Target, a phage tail assembly protein from an unclassified Brevundimonas (possibly a single domain of it): MTDKTPTAVAVASSNITVVKDSDGRELHIKKLNTLEGAKLTRACGDAASNQPYMIYATLAASVRQIDDTPMQFPKSVDQVESLIGRLDDAGMEAVARWAESLAPQNQDDVWSAAKN

Starting design, a 92-residue minibinder: SSYEEFVQKERLEALENAIEIAKKDNLDPDIIEELEELYDELKENPISDEELREKLKSLIEEVRKKIKKRSPLVLVLIIFLLLFVVNAYDSQ

Computed backbone of the complex, before any changes:
Amino acid sequence: MTDKTPTAVAVASSNITVVKDSDGRELHIKKLNTLEGAKLTRACGDAASNQPYMIYATLAASVRQIDDTPMQFPKSVDQVESLIGRLDDAGMEAVARWAESLAPQNQDDVWSAAKN
Amino acid sequence: SSYEEFVQKERLEALENAIEIAKKDNLDPDIIEELEELYDELKENPISDEELREKLKSLIEEVRKKIKKRSPLVLVLIIFLLLFVVNAYDSQ
Repeated sequence: MTDKTPTAVAVASSNITVVKDSDGRELHIKKLNTLEGAKLTRACGDAASNQPYMIYATLAASVRQIDDTPMQFPKSVDQVESLIGRLDDAGMEAVARWAESLAPQNQDDVWSAAKN
Repeated sequence: SSYEEFVQKERLEALENAIEIAKKDNLDPDIIEELEELYDELKENPISDEELREKLKSLIEEVRKKIKKRSPLVLVLIIFLLLFVVNAYDSQ
């Protein structure tokens, strides 16, 4: 269901962020919930033990749409790598910038609470 | 125990991955040296949990300063790997 005209009403997928990559594409990004994280780990299979790979996979899987093309949530390593390749350097940089601006702020709050 | 060995292995692997990424991206030598020193300390000498947390916090803050001047993909990888070490520590 597409959103209605009023932008103040986030009736579904309220955590979707739209950013532009350096190639001018619009990336629609949504943080993975716990179930999606588990499904992604299963999709990565043996590759899930590679810590940097899982970070790349998580960033890529957060991209739900590129311009007008919805992305299928990856169900295998081949699909993860296809999505990474489709995002290319420009897309991966843009989703990484989103992740840094959102996740580090939340983690900074945790770090501030744990400064004791 | 095998659980404690698993956690230690995952921590060392995360630091090793962070060091490899930092070297490949040519991050400041001071940051690479601090990562390597922390890896050696965690592997060979017991250090207190509080000392480890303080060192990781300081390293993460230094890496964040570099994000303003570099591609965020590499620096996000390093920050998330370091946070993994802290989270495994805090889960005790």

The site is largely helical. Target Pro52, Ile55 and Tyr56 offer a hydrophobic surface next to the polar Gln51, and a second stretch presents Ala96 and Ala103 among the charged Glu93, Arg97 and Glu100. The binder's fourth helix lies against these with Pro72, Leu73, Val76, Leu77, Phe80 and Leu81. From its first helix, Glu10, Ala14 and Asn17 hydrogen-bond to target Gln51.

The structures and binding outcomes described here all come from computation, and none has been measured. Each candidate is compared with the parent sequence, the best design up to that point. Residues below are the binder's unless assigned to the target.

Ala14Asp, in the first helix, makes the design far less likely to bind, by the model. Ala14 has a backbone hydrogen bond with target Gln51, and with aspartate there the binder cannot be placed reliably. A larger, charged side chain may disturb this close approach. Alanine stays.

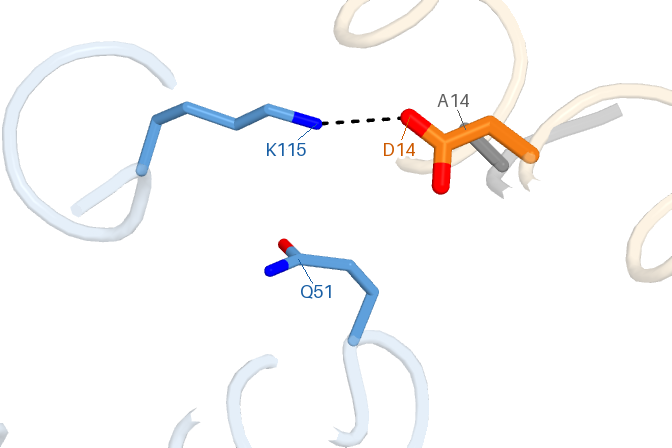
Ala14Asp is shown with the old side chain in gray, the new one in orange, and target Gln51 and Lys115 in blue. Only one of the repeated predictions is pictured each time, with dashes for its possible hydrogen bonds; a bond that most other predictions lack is treated as absent in the text.

With Leu77Met, in the fourth helix, predicted binding is improved. Leucine rests on target Ile55 and Tyr56, while methionine keeps both and also reaches target Pro52, probably because its unbranched chain is longer and more flexible. Elsewhere, Ile21 leaves target Pro52 and Arg53 meets target Trp111. Met77 enters the parent sequence.

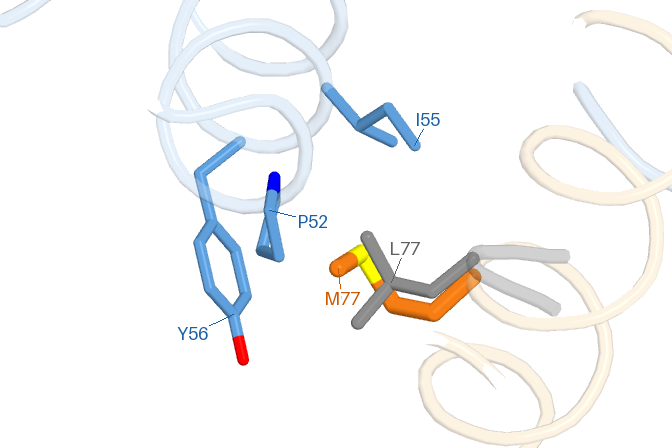
Leu77Met is shown with target Pro52, Ile55 and Tyr56.

Glu34Gln, in the second helix, leaves predicted binding about the same. Neither side chain has a lasting contact with the target. Arg64 gains a salt bridge to target Glu100 and Arg53 loses target Trp111, with no clear net effect. The swap is not kept.

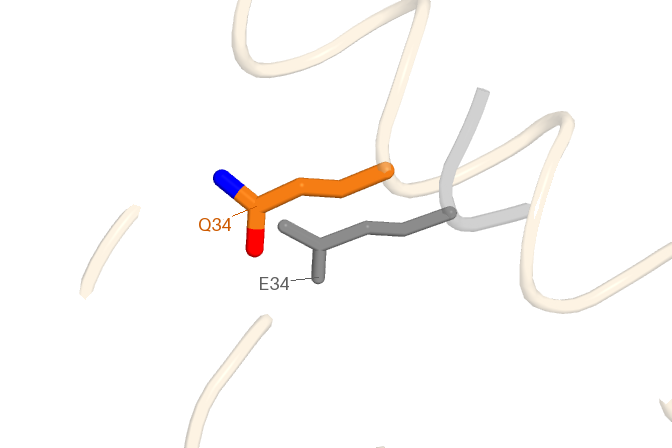
Glu34Gln is shown with no target residue near enough to draw.

Phe80Gln, in the fourth helix, is predicted to be helpful. Both side chains lie against target Ile55, and elsewhere Arg64 loses its contact with target Pro104, so the contacts do not explain the gain. A slimmer, more polar residue may simply fit here better than a ring. Gln80 is carried forward.

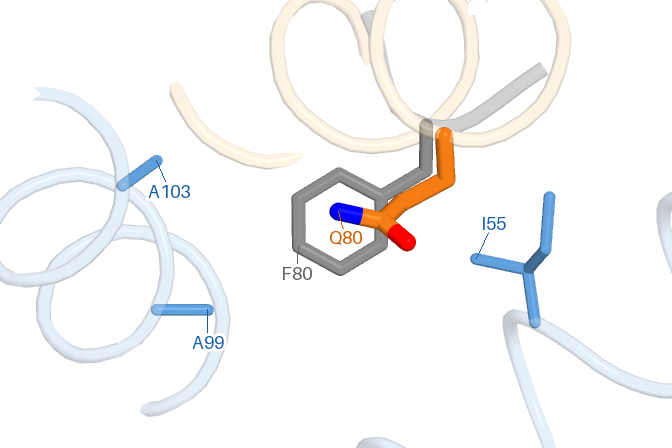
Phe80Gln appears beside target Ile55, Ala99 and Ala103.

Met77Leu restores the original residue, and the candidate is expected to be a far weaker binder. Methionine spans target Pro52, Ile55 and Tyr56, whereas leucine now yields no dependable complex. Leucine was workable alongside Phe80 in the starting design, which suggests that the interface leans more on methionine once that ring is gone. Met77 remains.

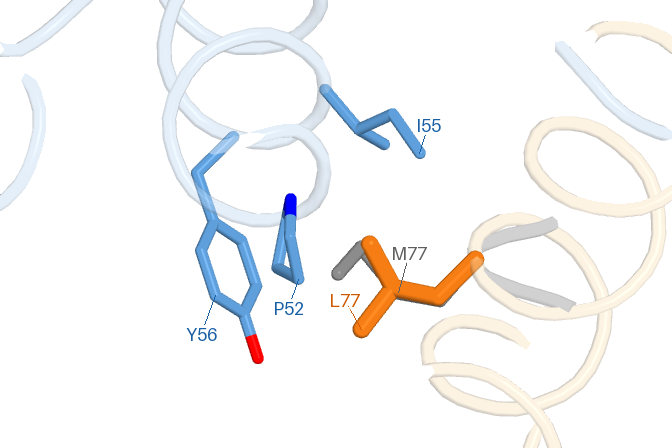
Met77Leu is drawn with target Pro52, Ile55 and Tyr56.

Val76Tyr, also in the fourth helix, is expected to give a stronger binder. Valine touches target Leu59, Ala96 and Glu100. Tyrosine keeps the leucine and glutamate, gives up target Ala96, and reaches target Ile55 and Ala99. Its broad ring plausibly fills more of the space between the two helical stretches of the site. Tyr76 joins the parent sequence.

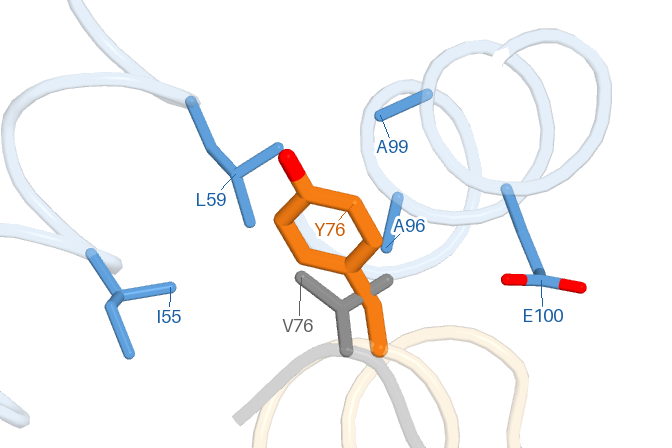
Val76Tyr is shown among target Ile55, Leu59, Ala96, Ala99 and Glu100.

Lys57Leu, in the third helix, is predicted to be harmless but brings no gain. Either residue lies against target Trp111, suggesting that lysine's hydrocarbon stem matters more here than its charge. Ile60 loses its own contact with that tryptophan, and the parent sequence keeps Lys57.

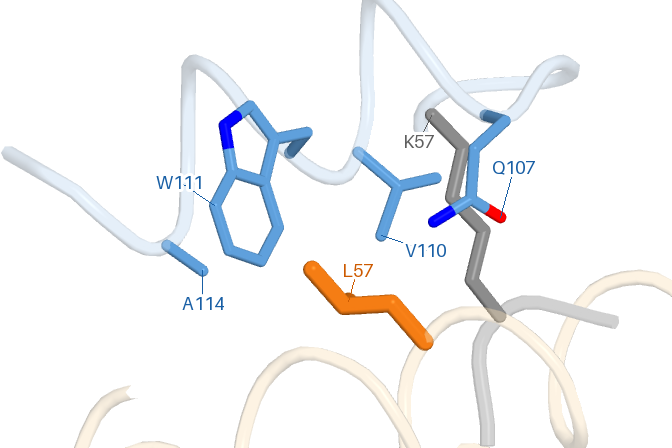
Lys57Leu appears with target Gln107, Val110, Trp111 and Ala114.

For Ser71Asn/Tyr76Asp/Leu81Tyr, predicted binding is greatly reduced. In the parent sequence, the loop residue Ser71 hydrogen-bonds to target Glu93, Tyr76 covers the patch around target Leu59, and Leu81 touches target Ile55. The candidate has no trustworthy placement. Aspartate beside hydrophobic residues and the acidic target Glu100 is a likely problem, but the other swaps may share the blame. None is kept.

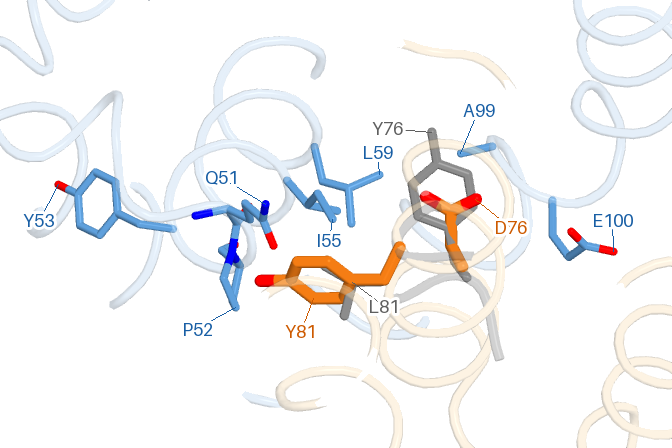
Tyr76Asp/Leu81Tyr is overlaid on the parent's pose, with target residues including Gln51, Ile55, Leu59 and Glu100.

Pro72Ala/Tyr76Arg/Met77Glu is far less likely to bind, by the model. Pro72 sits on target Ala96 and Arg97, while Tyr76 and Met77 cover the hydrophobic surface around target Ile55. After the swaps, no convincing complex emerges. The cost of burying charges at 76 and 77 is a reasonable explanation, though the effects cannot be separated. The candidate is set aside.

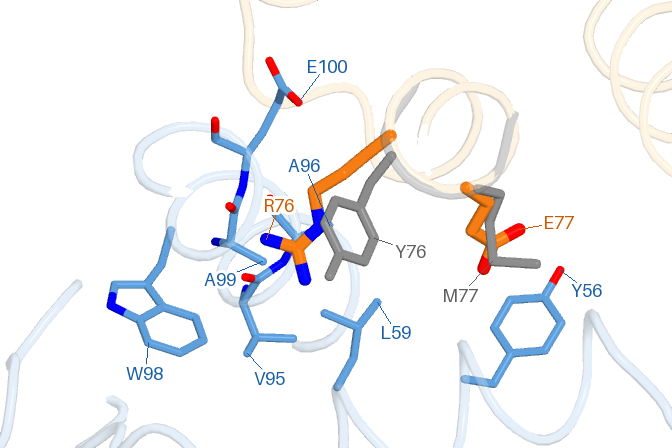
Tyr76Arg/Met77Glu is overlaid on the parent's pose, with target residues including Tyr56, Leu59, Ala99 and Glu100.

Glu34Gln returns, now in a parent sequence carrying Gln80 and Tyr76, and predicted binding is essentially unchanged. Once more, neither glutamate nor glutamine holds a contact with the target, so this charge seems to matter little to the interface. Glu34 stays.

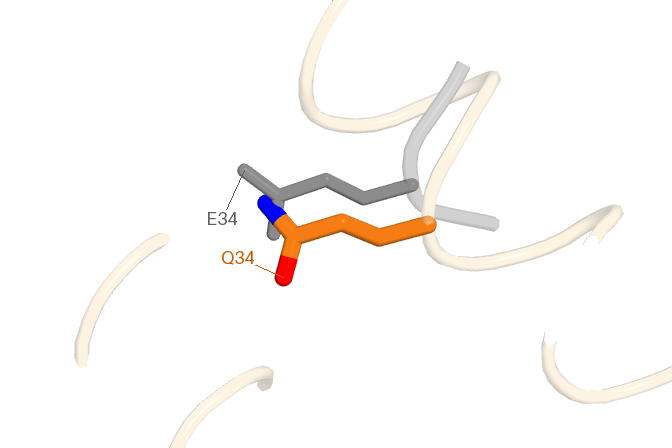
Glu34Gln appears without any target residue in drawing range.

Arg53Lys/Tyr76Phe/Asp90Ser is about as likely to bind as the parent sequence, by the model. Lysine keeps arginine's contacts with target Trp111 and Ala114, and phenylalanine keeps tyrosine's with target Ile55, Leu59, Ala99 and Glu100. Serine gives up only Asp90's glancing touch on target Ala114. The ring at 76 appears to count for more than its hydroxyl. The swaps are not adopted.

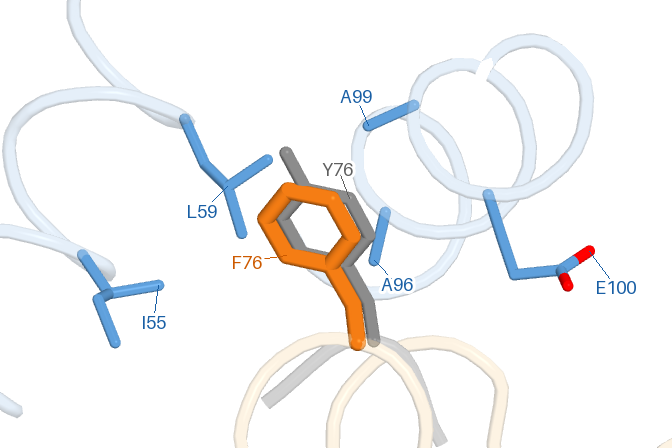
Tyr76Phe is drawn with target Ile55, Leu59, Ala96, Ala99 and Glu100.

Leu81Val, in the fourth helix, is predicted to be very harmful. Leucine contacts target Ile55, but valine meets target Gln51 instead, and the backbone hydrogen bond between Ala14 and that glutamine disappears. The shorter, beta-branched side chain seems both to fall short of the hydrophobic surface and to unsettle the polar contacts beside it. Leu81 is retained.

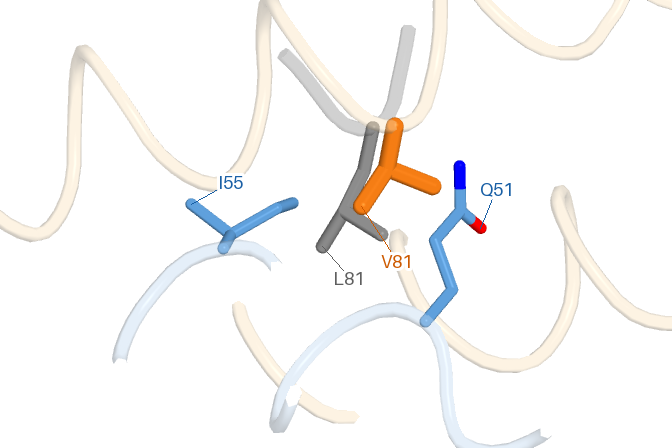
Leu81Val is shown beside target Gln51 and Ile55.

Arg53Glu/Tyr76Gln/Asn87Tyr is expected to be a much weaker binder. Beforehand, Arg53 lies against target Trp111 and Ala114, Tyr76 covers target Ile55 and Leu59, and Asn87 has no regular partner. Afterward, the binder's position is too uncertain to assign contacts. Losing the ring at 76 may be responsible, as may the charge reversal at 53 or the bulk at 87. The parent sequence stands.

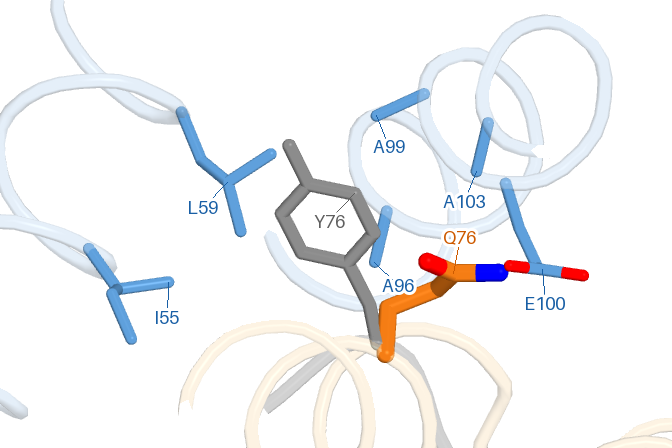
Tyr76Gln is overlaid on the parent's pose, with target residues including Ile55, Leu59, Ala99 and Glu100.

With Asn17His/Tyr76Trp/Phe84Met, predicted binding hardly moves. Histidine preserves asparagine's hydrogen bond to target Gln51 and its contact with target Pro52. Tryptophan holds target Leu59, Ala99 and Glu100 but loses Ile55, which Met84 picks up while keeping phenylalanine's contact with target Gln51. These shifts may offset each other, and none is carried forward.

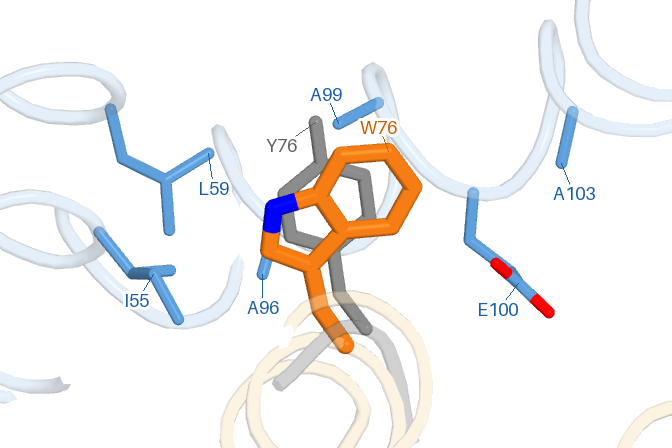
Tyr76Trp appears among target Ile55, Leu59, Ala96, Ala99, Glu100 and Ala103.

Ile79Tyr, in the fourth helix, reduces predicted binding. Isoleucine only grazes target Glu100 and Gln107, whereas tyrosine settles against that glutamine. The fuller contact does not account for the loss, though a bulky ring may be awkward at this polar edge. Ile79 stays.

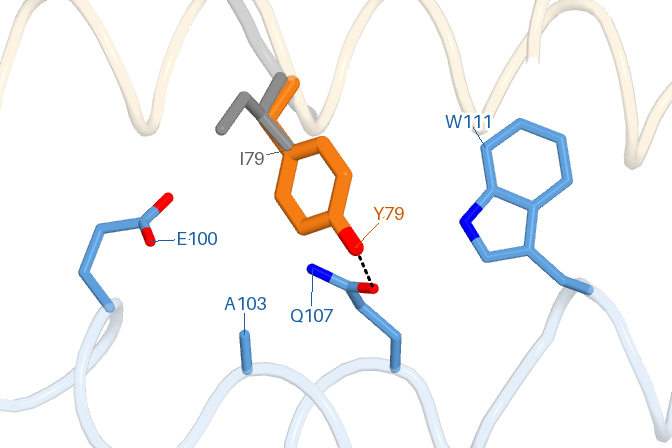
Ile79Tyr is shown with target Glu100, Ala103, Gln107 and Trp111.

Lys57Arg/Arg64Tyr/Leu75Thr is predicted to be harmful. Position 57 still meets target Trp111. Arg64, however, trades a salt bridge to target Glu100 and a hydrogen bond to target Gln107 for tyrosine's simple contact with that glutamine, and Thr75 only brushes the glutamate that Leu75 lay against. Looser engagement of target Glu100 is the likely cost, although no swap is isolated. All are dropped.

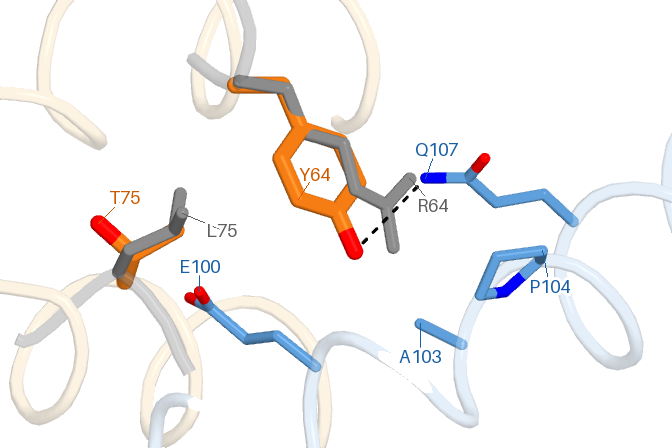
Arg64Tyr/Leu75Thr is drawn with target Glu100, Ala103, Pro104 and Gln107.

Glu61Pro/Pro72Ala/Phe84Ile is more likely to bind, by the model. At the start of the fourth helix, Ala72 keeps proline's contacts with target Ala96 and Arg97 and adds a backbone hydrogen bond to target Glu93. Alanine has the amide hydrogen that proline lacks, which may explain the gain. Ile84 touches target Gln51 as phenylalanine did, and position 61, in the third helix, has no lasting target contact either way. The credit belongs to the set, and all three enter the parent sequence.

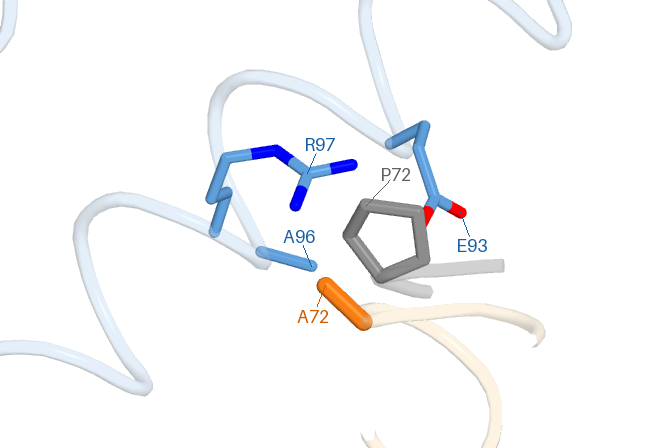
Pro72Ala is shown beside target Glu93, Ala96 and Arg97.

Gln80Ile sharply reduces predicted binding. Glutamine rests on target Ile55, but isoleucine meets target Ala99 and Glu100, and the binder sits differently on the target. Since glutamine also outperformed phenylalanine, this position may prefer a flexible, polar-tipped side chain to hydrophobic bulk. Gln80 remains.

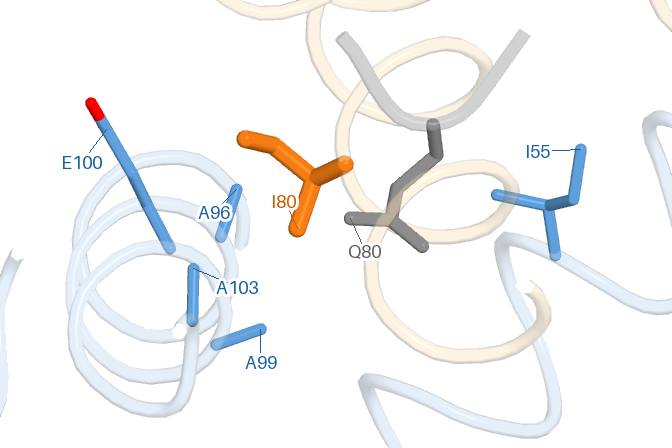
Gln80Ile appears with target Ile55, Ala96, Ala99, Glu100 and Ala103.

Val86Ala, late in the fourth helix, is expected to give a far weaker binder. Valine lies against target Trp111, and with alanine no reliable bound arrangement is found. The lost methyl groups may be needed to cover the tryptophan or to support the binder's own fold. Val86 is kept.

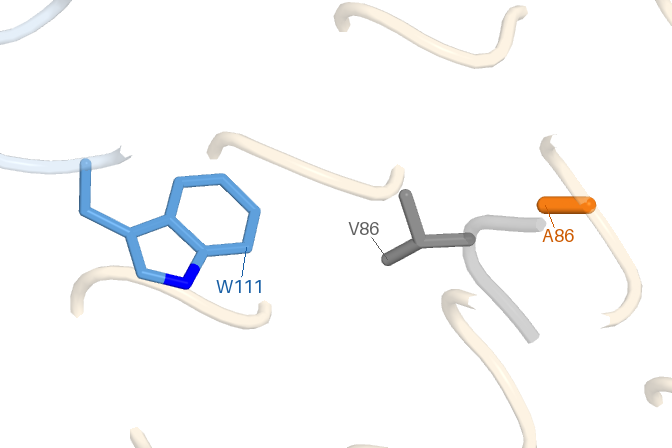
Val86Ala is overlaid on the parent's pose beside target Trp111.

The best design overall carries Glu61Pro/Pro72Ala/Val76Tyr/Leu77Met/Phe80Gln/Phe84Ile. By the model, it is far more likely to bind than the starting design, and its interface is predicted with confidence.

Final sequence: SSYEEFVQKERLEALENAIEIAKKDNLDPDIIEELEELYDELKENPISDEELREKLKSLIPEVRKKIKKRSALVLYMIIQLLLIVVNAYDSQ

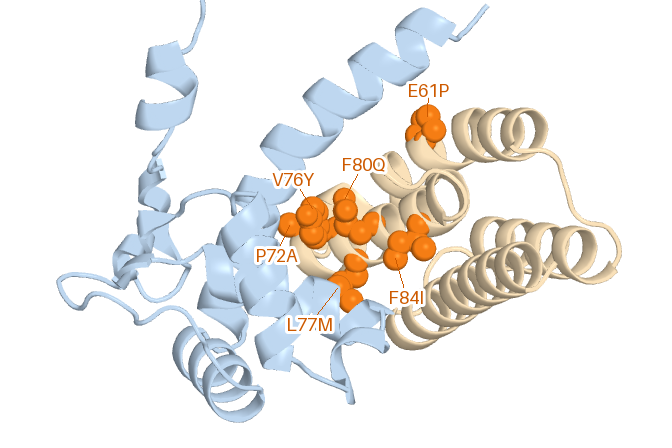
The whole final complex shows the target in pale blue and the binder in pale orange, with side chains that differ from the start as orange spheres.

The predictions favor a binder helix that covers target Pro52, Ile55, Tyr56 and Leu59 with an aromatic ring at 76, methionine at 77 and leucine at 81, with glutamine at 80 alongside. Tyrosine is the best-supported ring, while phenylalanine and tryptophan appear tolerated in combination with other swaps.

Around that center, the favored design hydrogen-bonds to target Gln51 through Glu10, a small Ala14 and Asn17, and to target Glu93 through Ser71 and backbone bonds at Ala72 and Leu73. Arg64 and Leu75 engage target Glu100, while Val86, Ile60 and the long side chains at 53 and 57 gather around target Trp111.

The predictions argue against aspartate at 14, a return to leucine at 77, tyrosine at 79, isoleucine at 80, and shorter side chains at 81 or 86. On the less direct evidence of combined swaps, they also disfavor charge at 76 or 77, glutamine at 76, and giving up the salt bridge from Arg64.